# An antibody Fv against a cation transporter dimerization domain

The target is a cation transporter dimerization domain-containing protein from Lactiplantibacillus, and the binder is an antibody Fv.

Target sequence: MQLINYSDPKVEKNYINTIQQIDGVNQVNAIDVQYSGSLVALSLVIAVSPRMTVAASFQLSERIEQVMRNQYGIIDTKVMFMPQT

Starting design: VH: QVQLVQSGAEVKKPGASVKVSCRASGYTFTDHLISWVRQAPGQGLEWMGWIEPDSGKSDYSQKLQGRVTMTTDTSTNTVYMELRTLQSDDTAVYYCAREVGVTGGFDDDYTIDVWGQGTTVTVSS VL: DVVMTQSPLSLPVTLGQPASISCRSSQSLLSNGGYYALNWFQQGPGQSPRRLIYKVSKRDSGVPDRFSGSGSGTDFTLKISRVEAEDVGVYYCMQMVSSPTTFGGGTKVEIK

Predicted complex (target, then binder):
């Protein structure tokens, strides 16, 4: 199966809106959506408080993964964090 | 019970350095930032900076940048604040303080919930 | 930096009477979470500060209900409905919404 890097702007907006409503997420600075058949892989760059600890940021990444799995069936979500400036 | 216990009072001459310790207990040390706040005699509270115990990442007040270093020892749950090139106007009580998220979950904003007992540092010639 | 301006600087109060302390910030204290993140601390003579109120109006554990906080935007108030002898000390507002963390100049509450 060929991986297609191809996004529908409405689909991306829905993902961004969902993620930005999660407590601790200040902003989605980047989103990359990749398709492999019916499977979706997300890569995210998320702005968080500069006061958020490494432990809390790890727990937040797990929460984001859980939300995207539950609402969209997405099982492959990768999250990078950066401090809100 | 959450507790921050600081090292004892210090008397220093101008130009010297001081290193104050702050030992945390009653919570998971790496879950919370520690801020340092000082109070000159008869004056208000001045924020100095914070440190993340796990990573060692710090943010210092602009006024003290270059003179202050904060470190941690996670094996003893202790934070250290070192202030170098002391001047007489560095005479103050130095407090460590625990930061906590305002909602108790993943937070956009933080507050201070527990303070150490304070460490008096006197700088005199 | 966010400047926090308290008034009055000194507040002599008769026991049993109300007290009111103002804190004004130079910019909004609205957080990304959609709430105002203004804090109040009490410092008794010779003591460390103690948190009284966070999130404008939330009392910390063990804080009597005679203490209440209110406000929004840049204008905040701490009220003591009935001052008691144990309330003597200096009260500070604080914000951590913008770096650096800043405190008000303090309000000294005394019994007259």
């Amino acid at each position: 199966m060929q991986l297609i890097n191809y996004s529908d702007p409405k689909v991306e907006k829905n993902y961004i809106n969902t993620i930005q409503q999660i407590d601790g997420v200040n902003q989605v600075n980047a989103i990359d959506v990749q398709y492999s058949g019916s499977l979706v892989a997300l890569s995210l760059v998320i702005a968080v408080s500069p006061r958020m600890t490494v432990a809390a940021s790890f727990q937040l990444s797990e929460r984001i993964e859980q939300v995207m799995r539950n609402q969209y069936g997405i099982i492959d979500t990768k999250v990078m964090f950066m401090p809100q400036t | 019970q959450v507790q921050l216990v600081q090292s004892g009072a210090e008397v220093k001459k101008p130009g010297a350095s001081v290193k104050v310790s702050c030992r945390a207990s009653g919570y998971t040390f790496t879950d919370h930032l520690i801020s340092w706040v000082r109070q000159a005699p008869g004056q208000g509270l001045e924020w100095m900076g914070w440190i993340e115990p796990d990573s060692g990442k710090s943010d210092y007040s602009q006024k003290l940048q270059g003179r202050v270093t904060m470190t941690t020892d996670t094996s003893t749950n202790t934070v250290y604040m070192e202030l170098r090139t002391l001047q007489s106007d560095d005479t103050a009580v130095y407090y460590c303080a625990r930061e906590v998220g305002v909602t108790g979950g993943f937070d956009d904003d933080y507050t201070i919930d527990v303070w150490g007992q304070g460490t008096t540092v006197t700088v005199s010639s | 930096d966010v400047v926090m301006t308290q008034s009055p600087l000194s507040l002599p109060v008769t026991l049993g009477q109300p007290a009111s302390i103002s804190c004004r910030s130079s910019q909004s204290l609205l957080s990304n979470g959609g709430y105002y993140a203004l804090n109040w601390f009490q410092q008794g003579p010779g003591q460390s500060p103690r948190r009284l109120i966070y999130k404008v109006s939330k009392r910390d554990s063990g804080v009597p209900d005679r203490f209440s906080g209110s406000g929004s935007g840049t204008d905040f108030t701490l009220k003591i409905s009935r001052v008691e002898a144990e309330d003597v000390g200096v009260y500070y507002c604080m914000q951590m919404v913008s770096s650096p963390t800043t405190f008000g100049g303090g309000t000294k509450v005394e019994i007259k």

The starting design gathers around target R51, in the loop from S49 to T53. Heavy-chain E99 forms a salt bridge with this arginine, light-chain T101 hydrogen-bonds to it, and heavy-chain L33 and Y110 and light-chain M96 lie against it. Heavy-chain W50 covers target P50, E52 bonds to the backbone of target V54, and F106 rests on the helix bearing Q59, L60 and R63. Light-chain N32 meets target N26.

Residues are numbered sequentially along each chain, not by an antibody scheme. All structures and effects here come from computational prediction, and none is measured. Each mutant is compared with the template, the best design up to that point.

## The target loops and the helix face

Heavy-chain K57R ranks better and becomes the template. The lysine in CDR-H2 only grazes target P50, whereas the arginine hydrogen-bonds to the backbone of P50 and M52. The charge is unchanged, so the gain probably comes from the guanidinium group, whose spread of donors can bridge neighboring carbonyls.

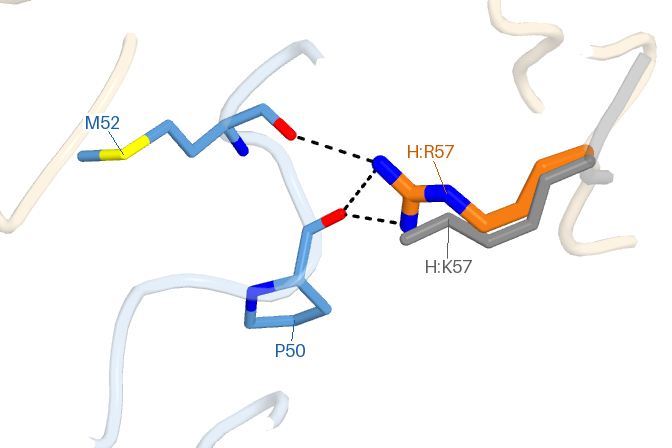
Heavy-chain K57R beside target P50 and M52, with the old side chain gray, the new one orange and the target's residues blue. The close-ups each come from a single predicted structure, whose polar contacts are dashed; the text follows the consensus of the predictions, so the two can differ.

With heavy-chain F106Y and light-chain G33K, predicted affinity increases, and both swaps are carried forward. The tyrosine keeps the helix contacts of the phenylalanine and extends them to target D23, M52 and A56. The lysine, replacing a CDR-L1 glycine with no lasting contact, lies along target Q21 and bonds to the backbone of V25. Heavy-chain D108 also gains a backbone bond to target G24, though it comes near the like-charged D23. The broader footprint may explain the gain, but neither swap can be credited alone.

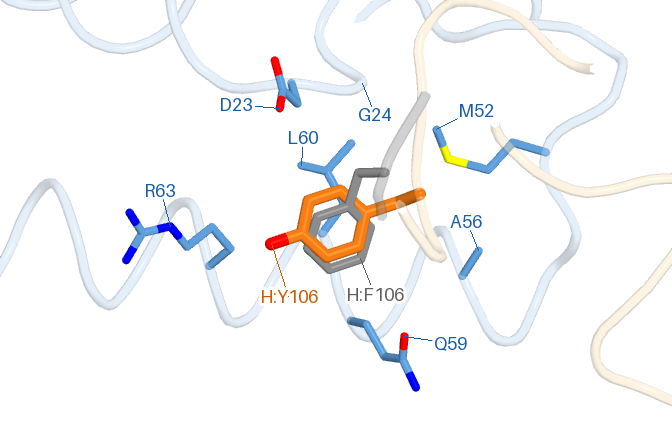
Heavy-chain F106Y among target D23, M52, A56, Q59, L60 and R63.

## Around target R51 and T53

Light-chain P100S ranks about the same, so the template stands. The CDR-L3 proline makes no steady contact, and the serine merely brushes target R51. A few heavy-chain contacts lapse without evident cost.

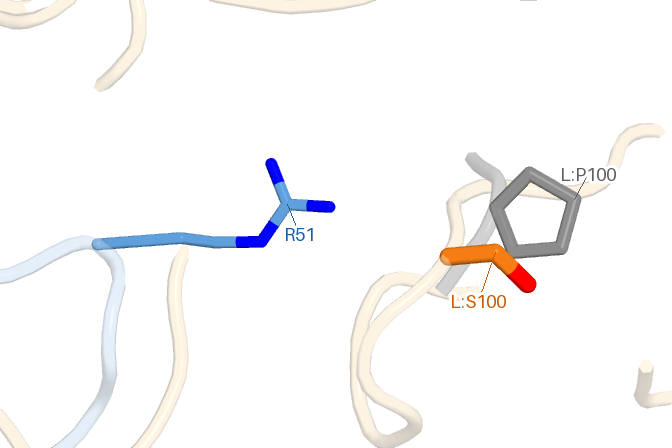
Light-chain P100S near target R51.

Combining heavy-chain E52D with light-chain P100S ranks worse. Like the glutamate, the aspartate touches target T53 and bonds to the backbone of V54, while the serine again skims R51. Heavy-chain T30, D31 and D54 gain hydrogen bonds, but D108 loses its bond to target G24 and light-chain K33 leaves Q21. Since P100S alone is neutral, suspicion falls on the shorter acid.

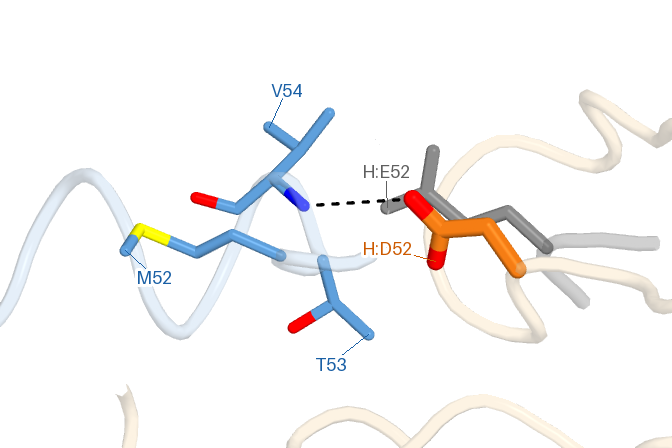
Heavy-chain E52D beside target M52, T53 and V54.

Predicted affinity decreases sharply for heavy-chain D31N/E52Q. Residue 31 remains in only glancing contact with the target. The glutamine still touches target T53 but bonds to the backbone of M52 instead of V54, and heavy-chain R57 loses its own bond to M52. An amide can donate hydrogen bonds where a carboxylate only accepts them, so it may compete with the arginine, although D31N could share the blame.

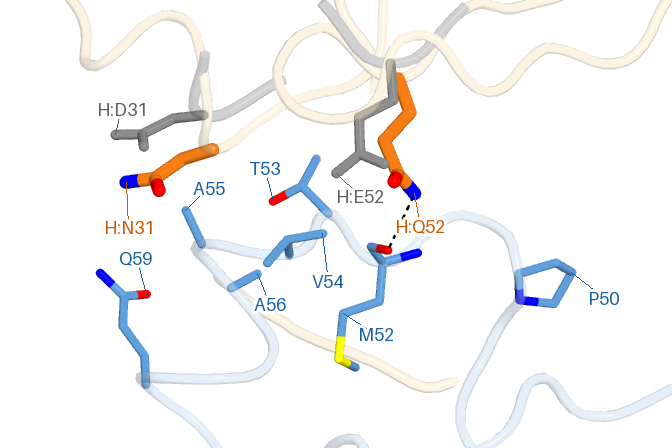
Heavy-chain D31N/E52Q with target P50, M52, T53, V54, A55, A56 and Q59.

## CDR-H3 and its neighbors

The mutant pairing heavy-chain D108S with light-chain K33V ranks far worse. The serine removes a like-charge encounter with target D23 and hydrogen-bonds to it instead, but the aspartate's bond to G24 goes. The valine touches D23 and cannot reproduce the lysine's bond to V25. The pose shifts, and heavy-chain Y106 loses target D23, M52 and A56. Together, the original residues appear to hold the Fv in register.

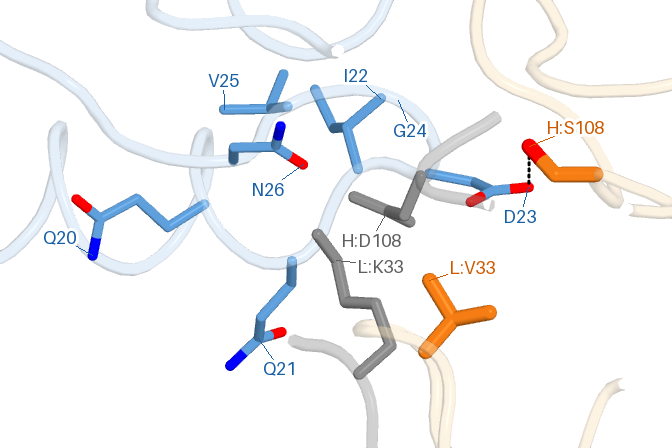
Heavy-chain D108S and light-chain K33V along the target stretch from Q20 to N26.

Heavy-chain G105L/D107S also ranks far worse, with no reliably predicted complex. In the template, the glycine lightly touches target A56, and the aspartate skirts G24, S49 and M52. Such faint contacts do not explain the loss, and this mutant cannot separate the two swaps.

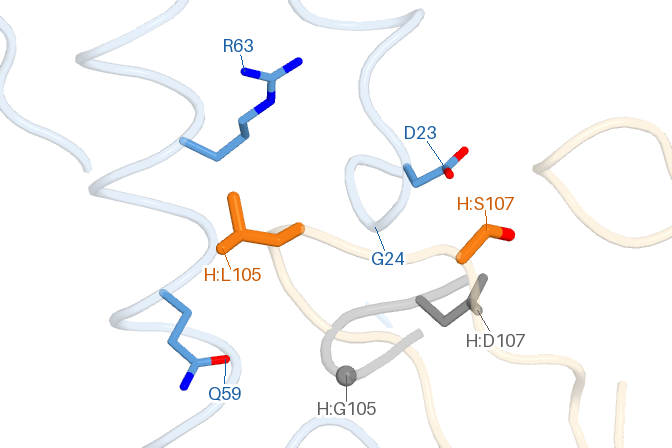
Heavy-chain G105L/D107S laid onto the template's pose, near target D23, G24, Q59 and R63.

For heavy-chain E52D alone, predicted affinity decreases, so this swap is unfavorable even without P100S. The contacts with target T53 and V54 persist and the neighbors again gain hydrogen bonds, while heavy-chain Y106 loses target R63. Reaching the same backbone with a shorter side chain may pull the Fv slightly out of place.

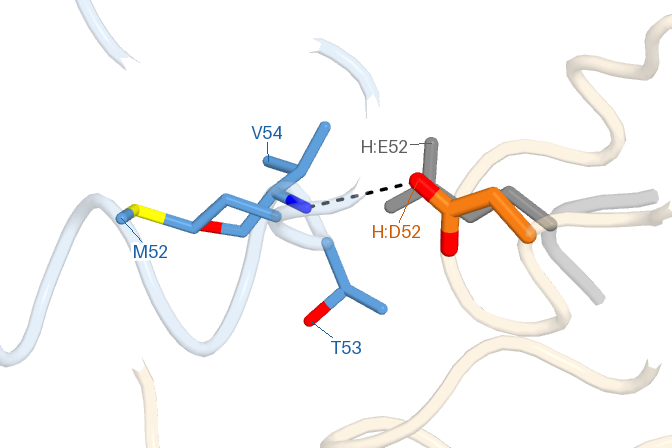
Heavy-chain E52D next to target M52, T53 and V54.

Heavy-chain E99L/T103R brings a steep fall in predicted affinity, and its placement on the target is uncertain. The leucine cannot form the glutamate's salt bridge with target R51, and the arginine replaces a small threonine at the edge of target D23. Leaving R51 without its countercharge is a plausible cause, but the bulky arginine may contribute.

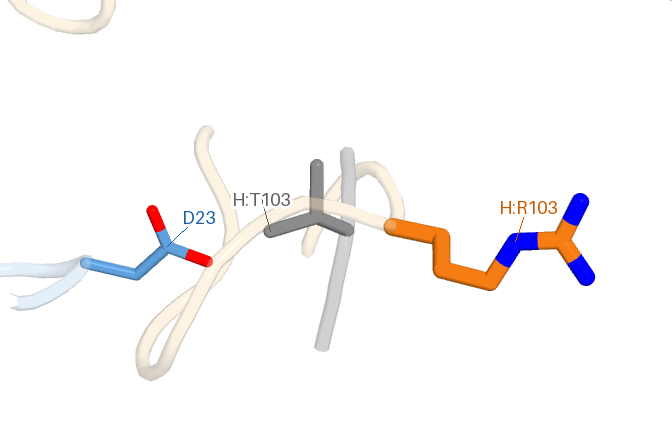
Heavy-chain T103R laid onto the template's pose, near target D23.

On its own, heavy-chain D107S ranks far worse and again yields no trustworthy binding mode. It is therefore enough to account for the loss seen with G105L/D107S. Because the aspartate has so little contact with the target, its role may be to shape CDR-H3.

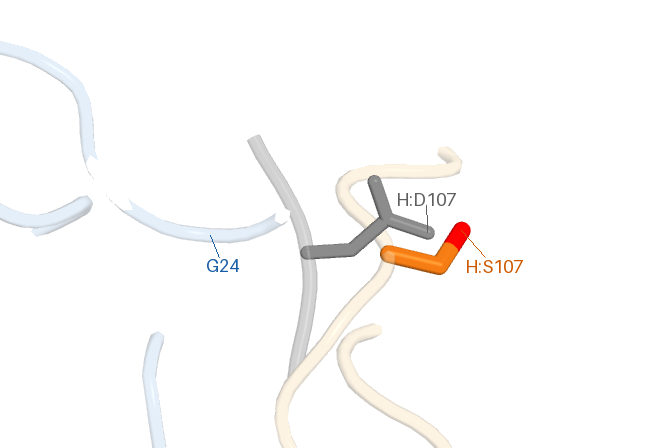
Heavy-chain D107S near target G24.

Heavy-chain I112L with light-chain Y35S ranks far below the template. Neither position contacts the target steadily, before or after, yet heavy-chain L33 loses target T53 and Y106 loses A56. The effect is presumably indirect: altered branching in CDR-H3 or a missing ring in CDR-L1 could weaken the support behind the binding loops.

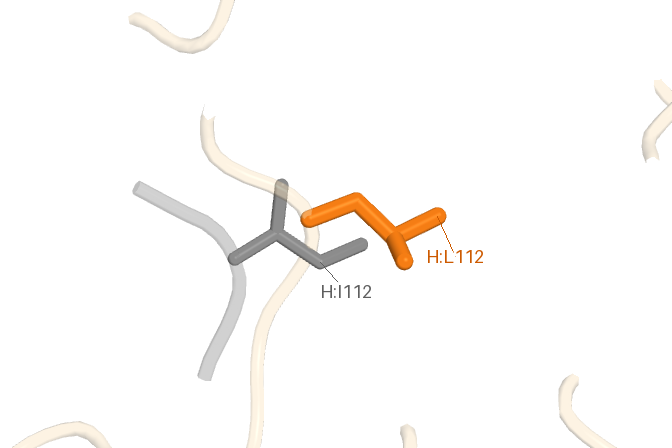
Heavy-chain I112L, with no target residue close enough to be drawn.

## The helix edge and the CDR-L1 flank

Predicted affinity increases with heavy-chain D31F/G105L, which becomes the template. The aspartate only grazes target T53 and A55, whereas the phenylalanine lies against A55 and bonds through its backbone to T53. The leucine reaches target Q59, which the glycine cannot. Heavy-chain T30 and T103 gain bonds to target T53 and D23 respectively, while Y106 gives up A56 and D107 approaches D23. Nonpolar cover seems to suit this helix, though the swaps' separate contributions are unknown.

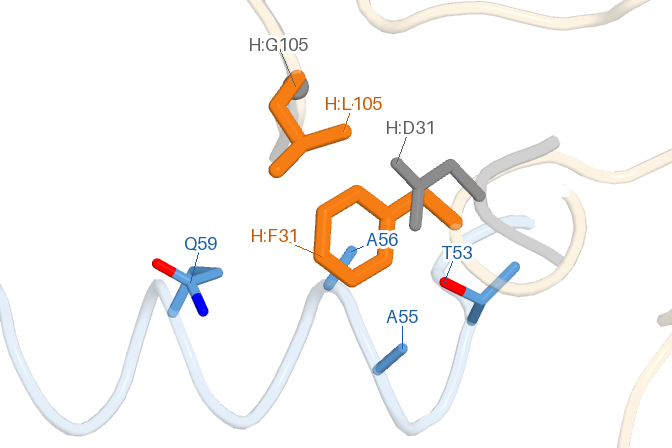
Heavy-chain D31F/G105L against target T53, A55, A56 and Q59.

Light-chain A37S leaves predicted affinity essentially unchanged and is not kept. Neither small side chain makes steady contact with the target, and the added hydroxyl appears to be tolerated.

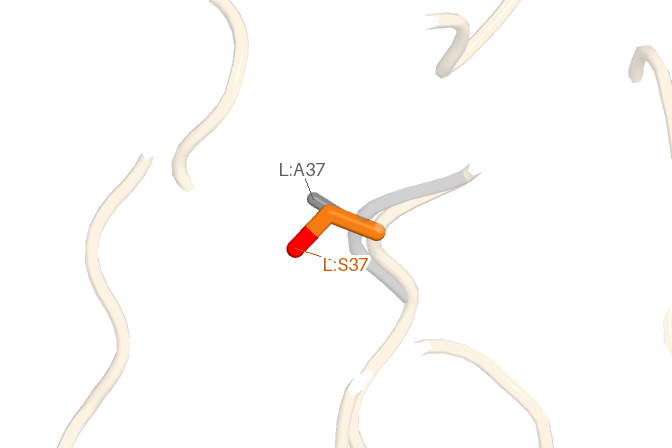
Light-chain A37S, with no target residue near enough to be shown.

## The S49–M52 loop and the tip of CDR-H3

Heavy-chain W50F/Y110D ranks far worse, leaving the docking unresolved. In the template, the tryptophan brushes target P50 and R51, and the tyrosine lies across S49, R51 and M52. An aspartate might seem a good partner for R51, but it removes a broad aromatic surface, and heavy-chain E99 already supplies a countercharge. The smaller ring at position 50 may add to the loss.

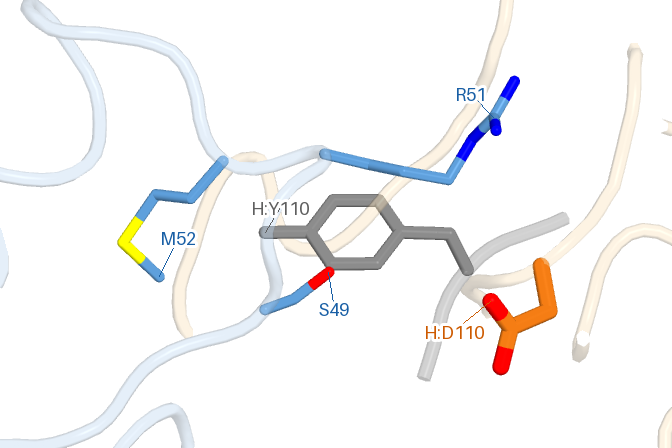
Heavy-chain Y110D beside target S49, R51 and M52.

Heavy-chain D107S, now made in the template carrying F31 and L105, again ranks far worse and has no dependable pose. Here the aspartate sits close to target D23, so removing its charge might be expected to help. The result instead supports a structural role that the target contacts do not reveal.

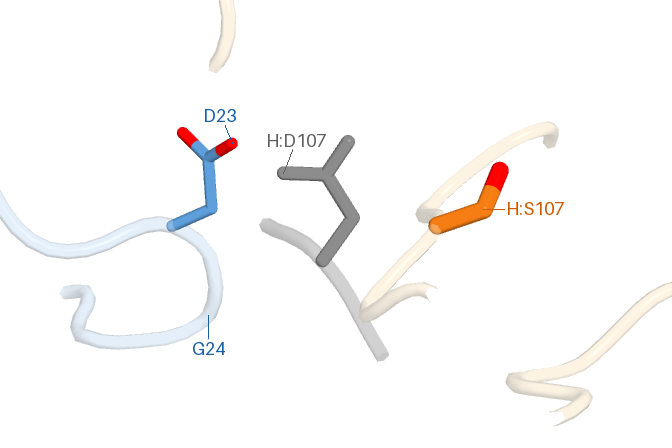
Heavy-chain D107S near target D23 and G24.

## What this target wants from a binder

The best design carries heavy-chain D31F/K57R/G105L/F106Y and light-chain G33K. It ranks far better than the start, and its interface is predicted with confidence.

Final design: VH: QVQLVQSGAEVKKPGASVKVSCRASGYTFTFHLISWVRQAPGQGLEWMGWIEPDSGRSDYSQKLQGRVTMTTDTSTNTVYMELRTLQSDDTAVYYCAREVGVTGLYDDDYTIDVWGQGTTVTVSS VL: DVVMTQSPLSLPVTLGQPASISCRSSQSLLSNKGYYALNWFQQGPGQSPRRLIYKVSKRDSGVPDRFSGSGSGTDFTLKISRVEAEDVGVYYCMQMVSSPTTFGGGTKVEIK

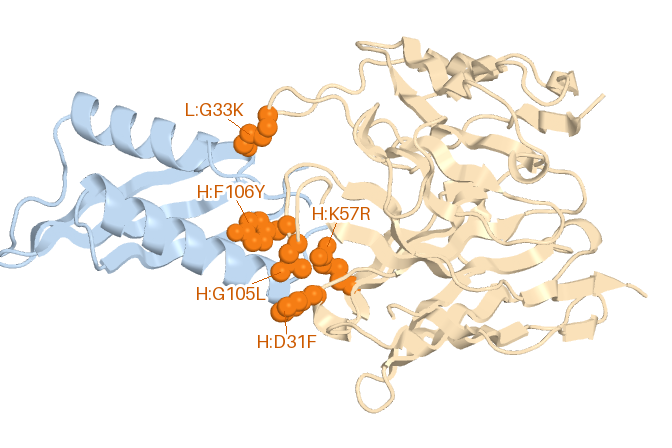
The final complex, with the target pale blue, the binder pale orange and the side chains that differ from the start as orange spheres.

The predictions favor enclosing target R51 with an acid at heavy-chain 99, an aromatic ring at heavy-chain 110, nonpolar heavy-chain L33 and light-chain M96, and the hydroxyl of light-chain T101. Exposed target backbone calls for long polar side chains: heavy-chain R57 for P50 and M52, heavy-chain E52 for V54, and light-chain K33 for Q20, I22 and V25. The helix suits bulky cover from heavy-chain F31, L105 and Y106. Among these preferences, only R57 and E52 rest on single swaps.

The predictions disfavor shortening heavy-chain E52 and, most clearly, replacing D107 with serine. Heavy-chain D107 and D108 are best retained despite their nearness to target D23. Residues behind the interface, such as heavy-chain I112 and light-chain Y35, also deserve caution, since lack of contact does not make a position free to change.